Nanobody binding to ribonuclease VapC

The target is ribonuclease VapC from a Vulcanimicrobiota bacterium.

Target sequence: MIALDTNVIIDIEEGSPDSAERAMRAIERVGERAGIVICGIVYAELYARPQHDANHLDDALRTARIAVDLQLTAEIWREAGHAYAAYARRRRAAGGDSPRRILADFVIGAHARAVGSLVTRDAAFYRRAFPELRVIAVDELDEAPDRA

Starting nanobody, with both chains numbered sequentially: QVQLQESGGGLVQAGGSLRLSCAASGNIDYIFFMGWYRQAPGKERELVASISYGGSTNYADSVKGRFTISRDNAKNTVYLQMNSLKPEDTAVYYCAALVLQPSPRNPGRRKLSLYWGQGTQVTVSS

The predicted pose of the binder on its target:
Amino acid sequence: MIALDTNVIIDIEEGSPDSAERAMRAIERVGERAGIVICGIVYAELYARPQHDANHLDDALRTARIAVDLQLTAEIWREAGHAYAAYARRRRAAGGDSPRRILADFVIGAHARAVGSLVTRDAAFYRRAFPELRVIAVDELDEAPDRA
Amino acid sequence: QVQLQESGGGLVQAGGSLRLSCAASGNIDYIFFMGWYRQAPGKERELVASISYGGSTNYADSVKGRFTISRDNAKNTVYLQMNSLKPEDTAVYYCAALVLQPSPRNPGRRKLSLYWGQGTQVTVSS
Repeated sequence: MIALDTNVIIDIEEGSPDSAERAMRAIERVGERAGIVICGIVYAELYARPQHDANHLDDALRTARIAVDLQLTAEIWREAGHAYAAYARRRRAAGGDSPRRILADFVIGAHARAVGSLVTRDAAFYRRAFPELRVIAVDELDEAPDRA
Repeated sequence: QVQLQESGGGLVQAGGSLRLSCAASGNIDYIFFMGWYRQAPGKERELVASISYGGSTNYADSVKGRFTISRDNAKNTVYLQMNSLKPEDTAVYYCAALVLQPSPRNPGRRKLSLYWGQGTQVTVSS
């Protein structure tokens, strides 16, 4: 299973026509091989967008074969908290000037570790916060990911 | 906006076949997924089959081996070939399309929306 970050869907809606088409085709290919899932944080963030509503979002996800995983184990919650605390220490040591990350991002990363991998537009952040997580940048999905 | 028009429903005896069609029209950049849902009286709407732009298909377990979904991207049309029909297949069948279209509120932006047809009745008599 491959977890999908909210910013991938936002990029499809707000990106260039060519970029959006490539991202959707790449997600479609990944879904065929491994299956695509979103955690409850991503699901809630999609509902918060003005153009999405309950009647359209759930059916759109189902039609696109995107599963919703609302269950977070205690281990996922603890890993999220641990990664967040480590980030907070690094940010303070660097003077606190970088943009502030919120706990929700670390829940997304911890869930993705439990699932297998994460597709995101924010690969540098997730690679740093979760060194053992397989992080896939959206533009890397379109490159010959699995010839074998 | 975007309109979906279903056709091909009707009355058929058990063991028979029907072919549903759904054509999408309107201000459409791409249709990433098309699919068929069905709803029997007193039941929730359920996904029957879906097909991606690239031709990848998915089926509900209850219809696997009996139904075949296909699409014609040039015509923005999806088809459902329904064979070996059973009385339990009796329902209103709805076409659905996940469409990328220009945003009317934000010029130069796009939105991804799900559209529905009005439905077509399929009745399978025993």

All structures and binding outcomes here are predictions, with no experimental affinity data behind them.

Q: Is the binder predicted to bind the target better with Y30I+S52N+T57A+L112A?

A: No, far worse. In the starting design, binder Y30 in CDR1 hydrogen-bonds to target E21, and binder S52 in CDR2 to target E28. The mutant cannot be placed reliably. Isoleucine has no hydroxyl to offer glutamate, which may contribute, but no mutation is tested alone. The starting design remains the parent sequence.

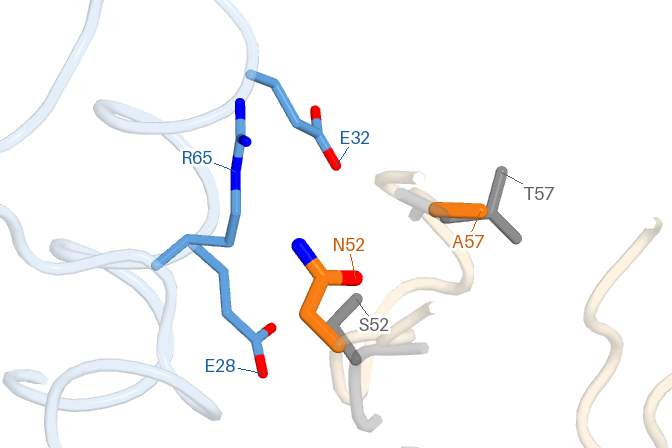
S52N+T57A near target E28, E32 and R65, with old side chains gray, new ones orange and target residues blue. Each close-up shows one of several predicted models, with close polar atoms joined by dashes; a bond that most other predictions lack is treated as absent in the text.

Q: With L98I+R109V+R110G+L112V in CDR3, is the binder expected to become less sticky?

A: Yes, much less sticky. Binder R109 and R110 lose their hydrogen bonds to the backbone of target E14 and E13, and their replacements only skim the target's G15–P17 stretch. Binder I98 and V112 find some packing, but the nanobody shifts and its S56 stops bonding to target R65. The lost polar anchors probably outweigh the gains.

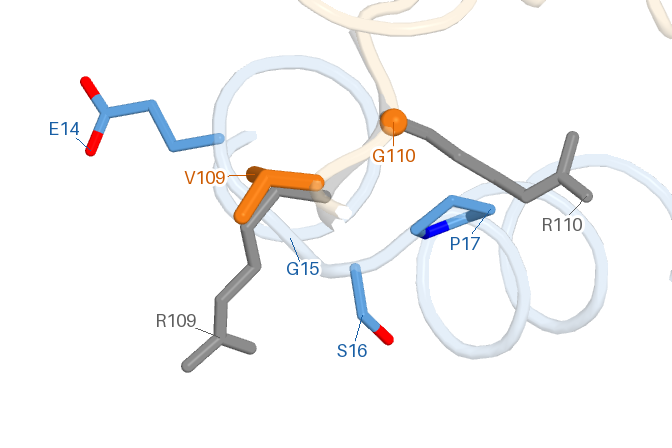
R109V+R110G near target E14, G15, S16 and P17, with the old binder overlaid on the new pose.

Q: How does F32I+S56T+T57A+L114F alter the modelled interaction?

A: It is enhanced, and this design becomes the parent sequence. In CDR3, binder L114 lay against target D59 and A60; the broader phenylalanine also covers H56 and T63 on that helix. Binder R109 gains a salt bridge to target E14, and binder L112 a backbone hydrogen bond to target E13. A better-seated CDR3 may compensate for binder I32 losing target E21 and binder T56 losing its bonds to target R65.

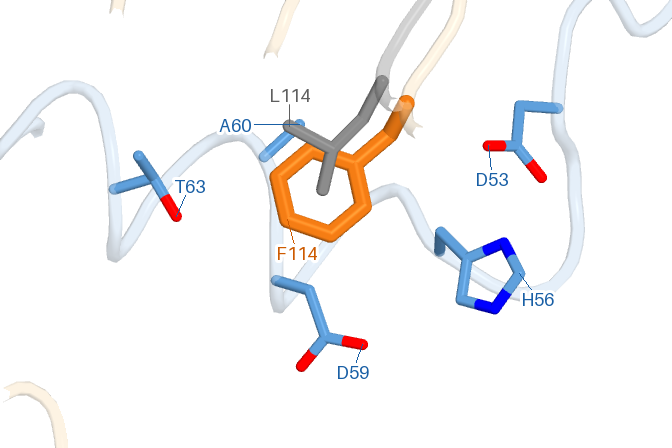
L114F beside target D53, H56, D59, A60 and T63.

Q: Compared with the parent sequence, does Y53K+G55I+L98S+L112D improve predicted binding?

A: No, it declines sharply, and no convincing complex emerges. Binder L112 had nestled against target I12 and E13. Aspartate would replace that hydrophobic contact with a negative charge near a glutamate, a plausible penalty. The other mutated positions had only marginal contacts.

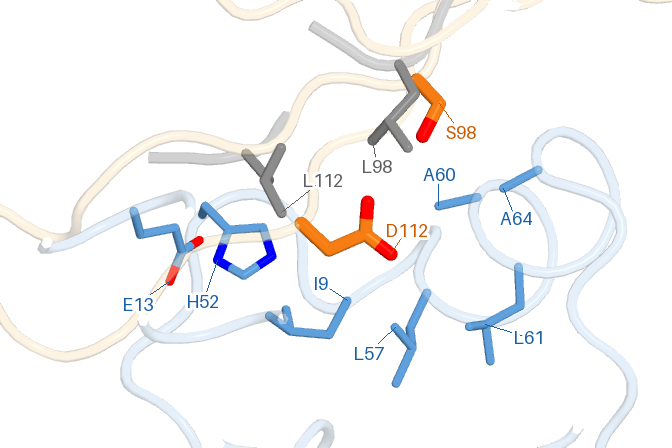
L98S+L112D overlaid on the earlier pose, near target I9, E13, A60 and A64.

Q: Should the binder bind better with Y53D+L98D+S113R+Y115G, according to the prediction?

A: No, far worse, with no dependable binding position. These residues had little or no contact with the target, so lost contacts do not explain the result. An aspartate at binder position 53 might be repelled by target E28, or the mutations might disturb the loops themselves.

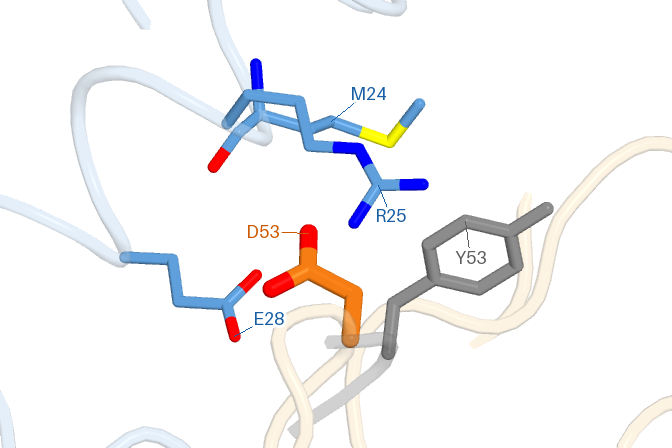
Y53D overlaid on the earlier pose, near target M24, R25 and E28.

Q: Does F33M+S52V+R110S+F114N make the binder less sticky in the model?

A: Yes, less sticky. The nanobody docks differently. Binder position 33 moves from target T63 and A64 to P17 and E21, while binder position 110 travels from the backbone of target I12 and G15 to A64. Binder V52 cannot keep serine's hydrogen bond to target E28, and binder N114 leaves the target's H56–T63 helix. Removing both aromatic rings and the hydroxyl probably undermines the original arrangement.

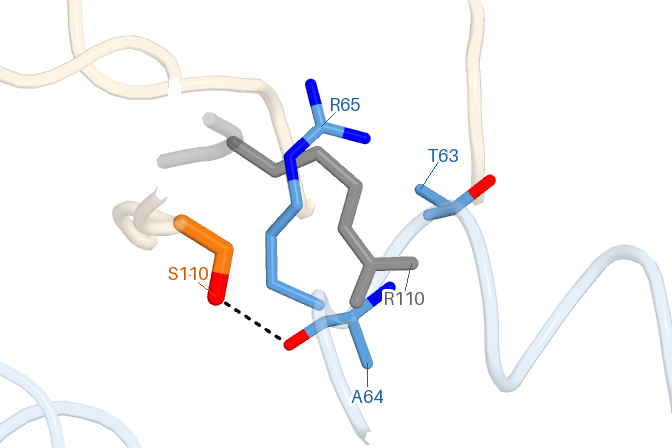
R110S near target T63, A64 and R65, with the old binder overlaid on the new pose.

Q: What does L112S+S113N do to the computed interaction?

A: It is greatly diminished. Binder S112 still makes a backbone hydrogen bond to target E13 but lacks leucine's contact with target I12, while binder N113 merely grazes target H56. The nanobody slides, gaining some contacts elsewhere but separating its T56 from target E32. This suggests that position 112 needs a hydrophobic side chain as well as its backbone bond.

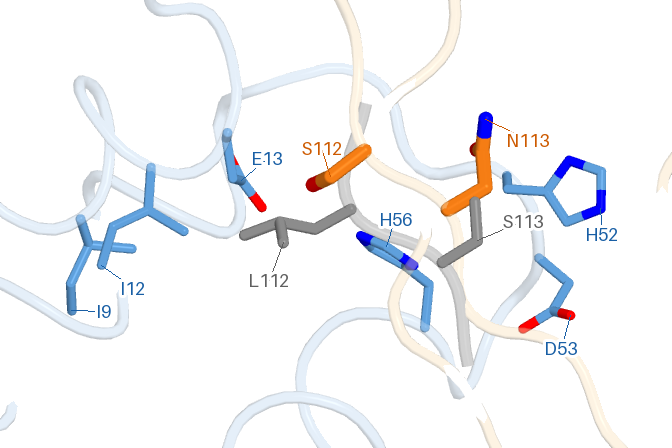
L112S+S113N near target I9, I12, E13, D53 and H56.

Q: Does G35L+G54S improve expected binding over the parent sequence?

A: No, it falls steeply, and the placement becomes uncertain. Binder G35 sat just within reach of target T63, and the backbone of binder G54 hydrogen-bonded to target E28. Glycine fits tight spaces and permits unusual turns, so added side chains may crowd the interface or distort the nanobody.

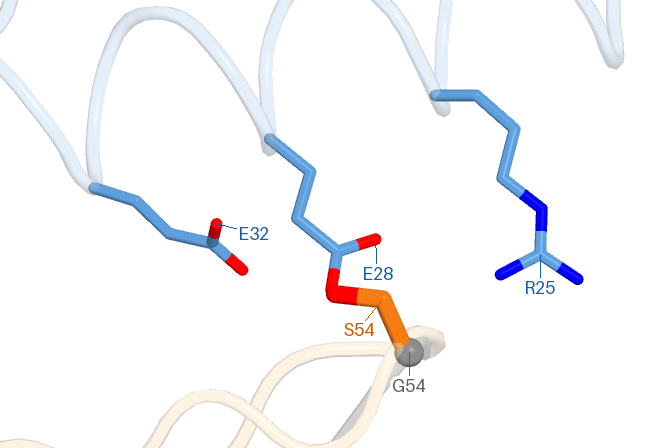
G54S overlaid on the earlier pose, near target R25, E28 and E32.

Q: Is binding predicted to be better with Y30V+F114Q?

A: No, far worse. Binder Y30 had hydrogen-bonded to target E21 and leaned on M24, while binder F114 covered target H56, D59, A60 and T63. The mutant has no trustworthy docking position. Valine is short and cannot make that bond, and glutamine is polar, so both contact patches could suffer.

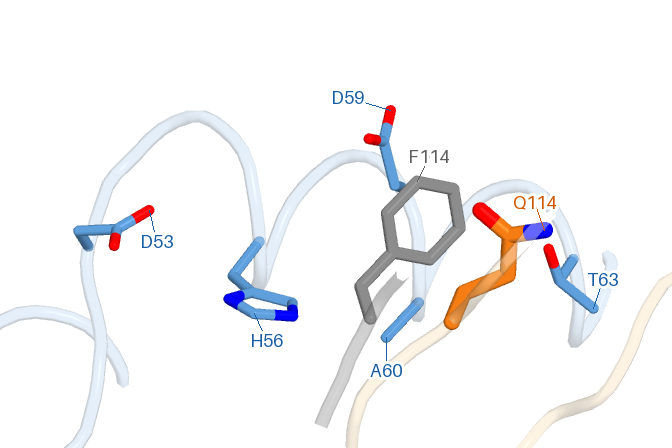
F114Q beside target D53, H56, D59, A60 and T63.

Q: Is the F33T+S50L+R110L+F114N binder expected to be less sticky?

A: Yes, far less, and its position on the target is unresolved. The mutations remove the rings of binder F33 and F114, both of which rested on target T63, and add bulk at nearby binder position 50. They also replace binder R110, which bonded to the backbone of target I12 and G15. Any of these could matter.

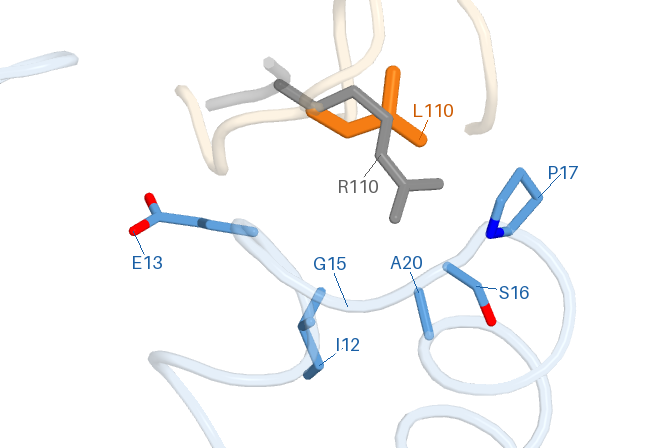
R110L overlaid on the earlier pose, near target I12, E13, G15 and P17.

Q: How does T56D+L98M+L100F+L112F change the predicted interaction?

A: It is greatly diminished, leaving no reliable complex. Binder T56 had hydrogen-bonded to target E32, which would tend to repel aspartate. Binder L100 and L112 both touched target I12, and two phenylalanines may be too bulky to share that space.

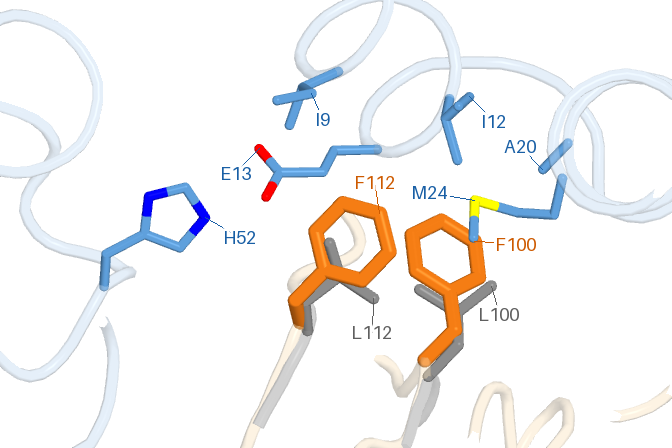
L100F+L112F near target I9, I12, E13, A20 and M24.

Q: Against the parent sequence, does F33Q+G54Q+R110I+L112Y improve modelled binding?

A: No, it declines severely, and the model cannot settle on a placement. Binder F33 loses the ring that met target T63 and A64, and binder G54 gains a side chain beside target E28. In CDR3, binder R110 and L112, both next to target I12, change in charge or shape. Their separate effects cannot be untangled.

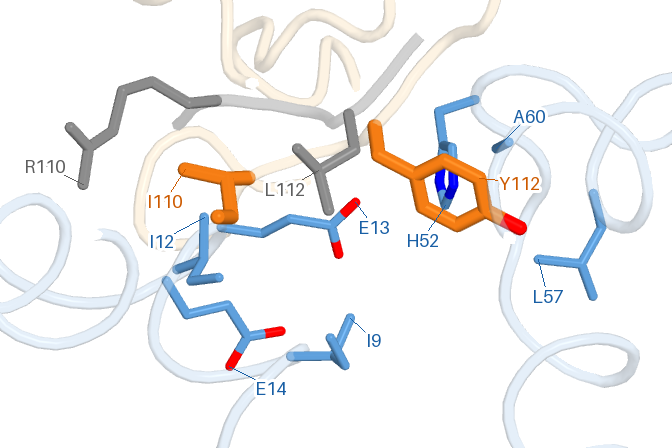
R110I+L112Y overlaid on the earlier pose, near target I9, I12, E13 and E14.

Q: Does the binder bind better with I32W+T56S in the prediction?

A: Yes, better, and this design becomes the parent sequence. In CDR1, binder I32 reached only target M24. Tryptophan spreads across target I12, M24, I27 and E28, with hydrogen bonds to E28 and the M24 backbone. Binder S50 also gains a bond to the backbone of target T63, while binder S56 gives up threonine's bond to target E32. Covering a largely hydrophobic patch with a broad ring is a likely benefit, although the two mutations are not separated.

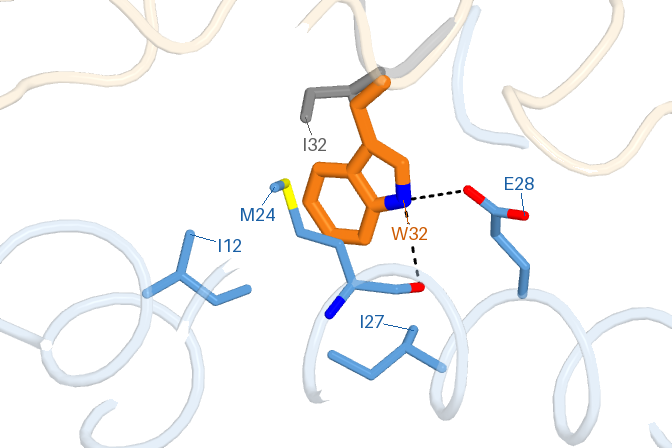
I32W against target I12, M24, I27 and E28.

Q: With W32E+S50L+N58G+K111Q, does predicted stickiness fall?

A: Yes, drastically, and no credible binding position remains. Glutamate at binder position 32 would bring a negative charge to the hydrophobic patch beside target E28. Binder L50 has no hydroxyl for the backbone of target T63. The contacts of binder N58 with target R65 and binder K111 with target Q51 are also at risk.

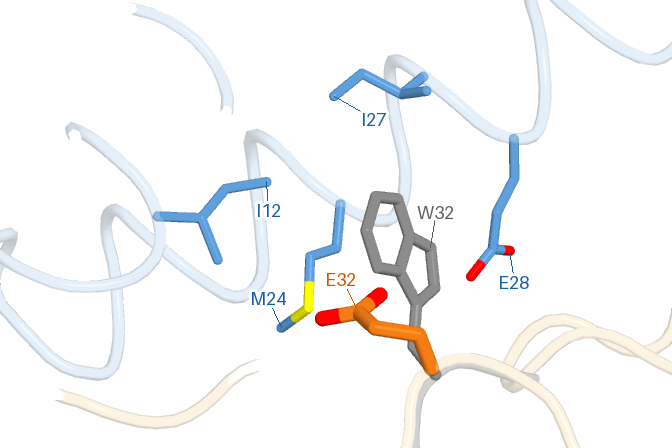
W32E overlaid on the earlier pose, near target I12, M24, I27 and E28.

Q: How does S52L+N58D+L100S+K111R affect the computed interaction?

A: It is diminished. Binder L52 touches target E28, A64 and R65 but cannot hydrogen-bond to E28 as serine did. Binder S100 loses leucine's contact with target I12, and binder W32 loses its bond to the target M24 backbone. Binder D58 stays against target R65 without an evident salt bridge, and binder R111 only brushes target E13 and Q51. The new packing apparently fails to repay the losses.

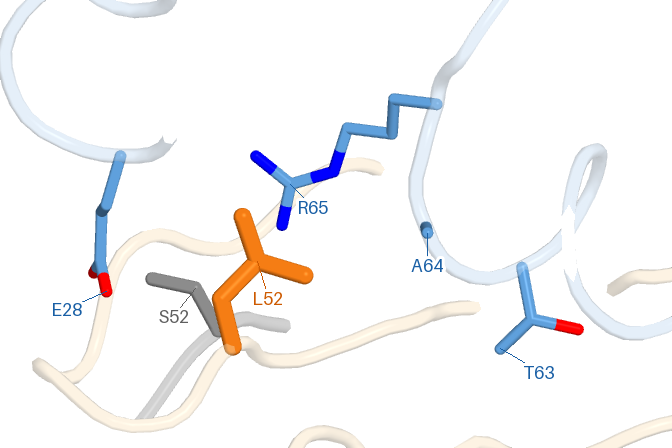
S52L near target E28, T63, A64 and R65.

Q: Relative to the parent sequence, does Y30R+W32F+A57T+F114L improve predicted binding?

A: No, it is on a par, and the parent sequence is kept. Binder F32 covers the same target residues as tryptophan without its hydrogen bonds, and binder L114 still meets target D59, A60 and T63. Binder R30 forms a salt bridge with target E21, as does framework R45 with target D59, while binder S50 lets go of target T63. The charge pairs may offset the lost bonds.

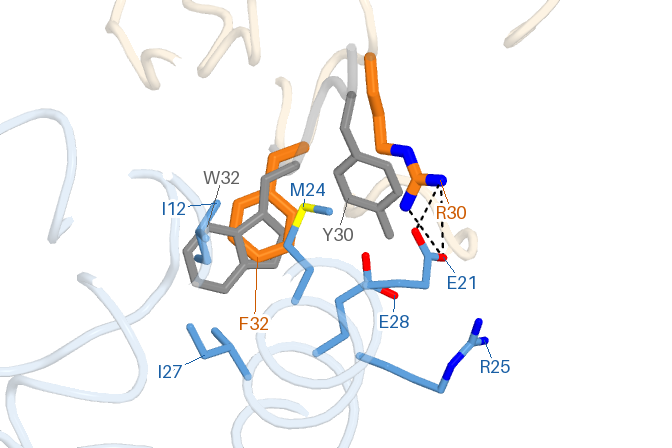
Y30R+W32F near target I12, E21, M24, I27 and E28.

The best design overall comes from I32W+T56S. It differs from the start by F32W+T57A+L114F and is predicted to bind far better, with a confidently modelled interface.

Final sequence: QVQLQESGGGLVQAGGSLRLSCAASGNIDYIWFMGWYRQAPGKERELVASISYGGSANYADSVKGRFTISRDNAKNTVYLQMNSLKPEDTAVYYCAALVLQPSPRNPGRRKLSFYWGQGTQVTVSS

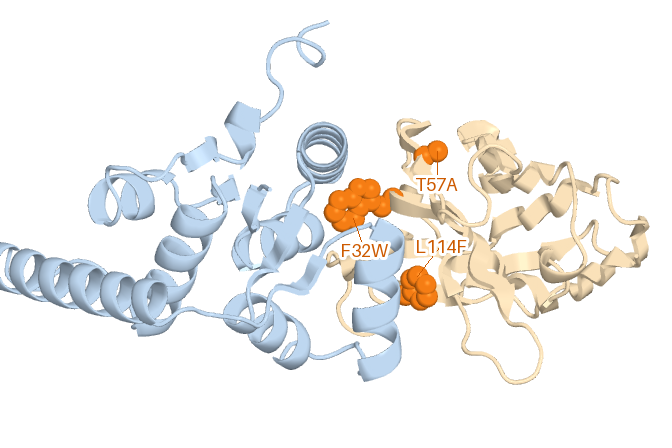
The final complex, with the target pale blue, the binder pale orange and side chains that differ from the start as orange spheres.

The predictions favor a large aromatic residue at binder position 32, covering target I12, M24, I27 and E28. Against the target's D59–A64 stretch, they favor binder F33, phenylalanine or leucine at 114, and framework Y37, L47 and W116. Leucines at binder positions 100 and 112 suit target I12 and I9.

On the polar side, they favor small binder S50, S52 and G54 for hydrogen bonds to target T63 and E28, tyrosine or arginine at binder position 30 facing target E21, and binder R109 and R110 along target E14–P17.

The predictions disfavor designs that put acidic residues near the target's glutamates, make the hydrophobic anchors polar, or enlarge binder G35, S50, S52 or G54. Because every design combines mutations, each single-position preference remains an inference.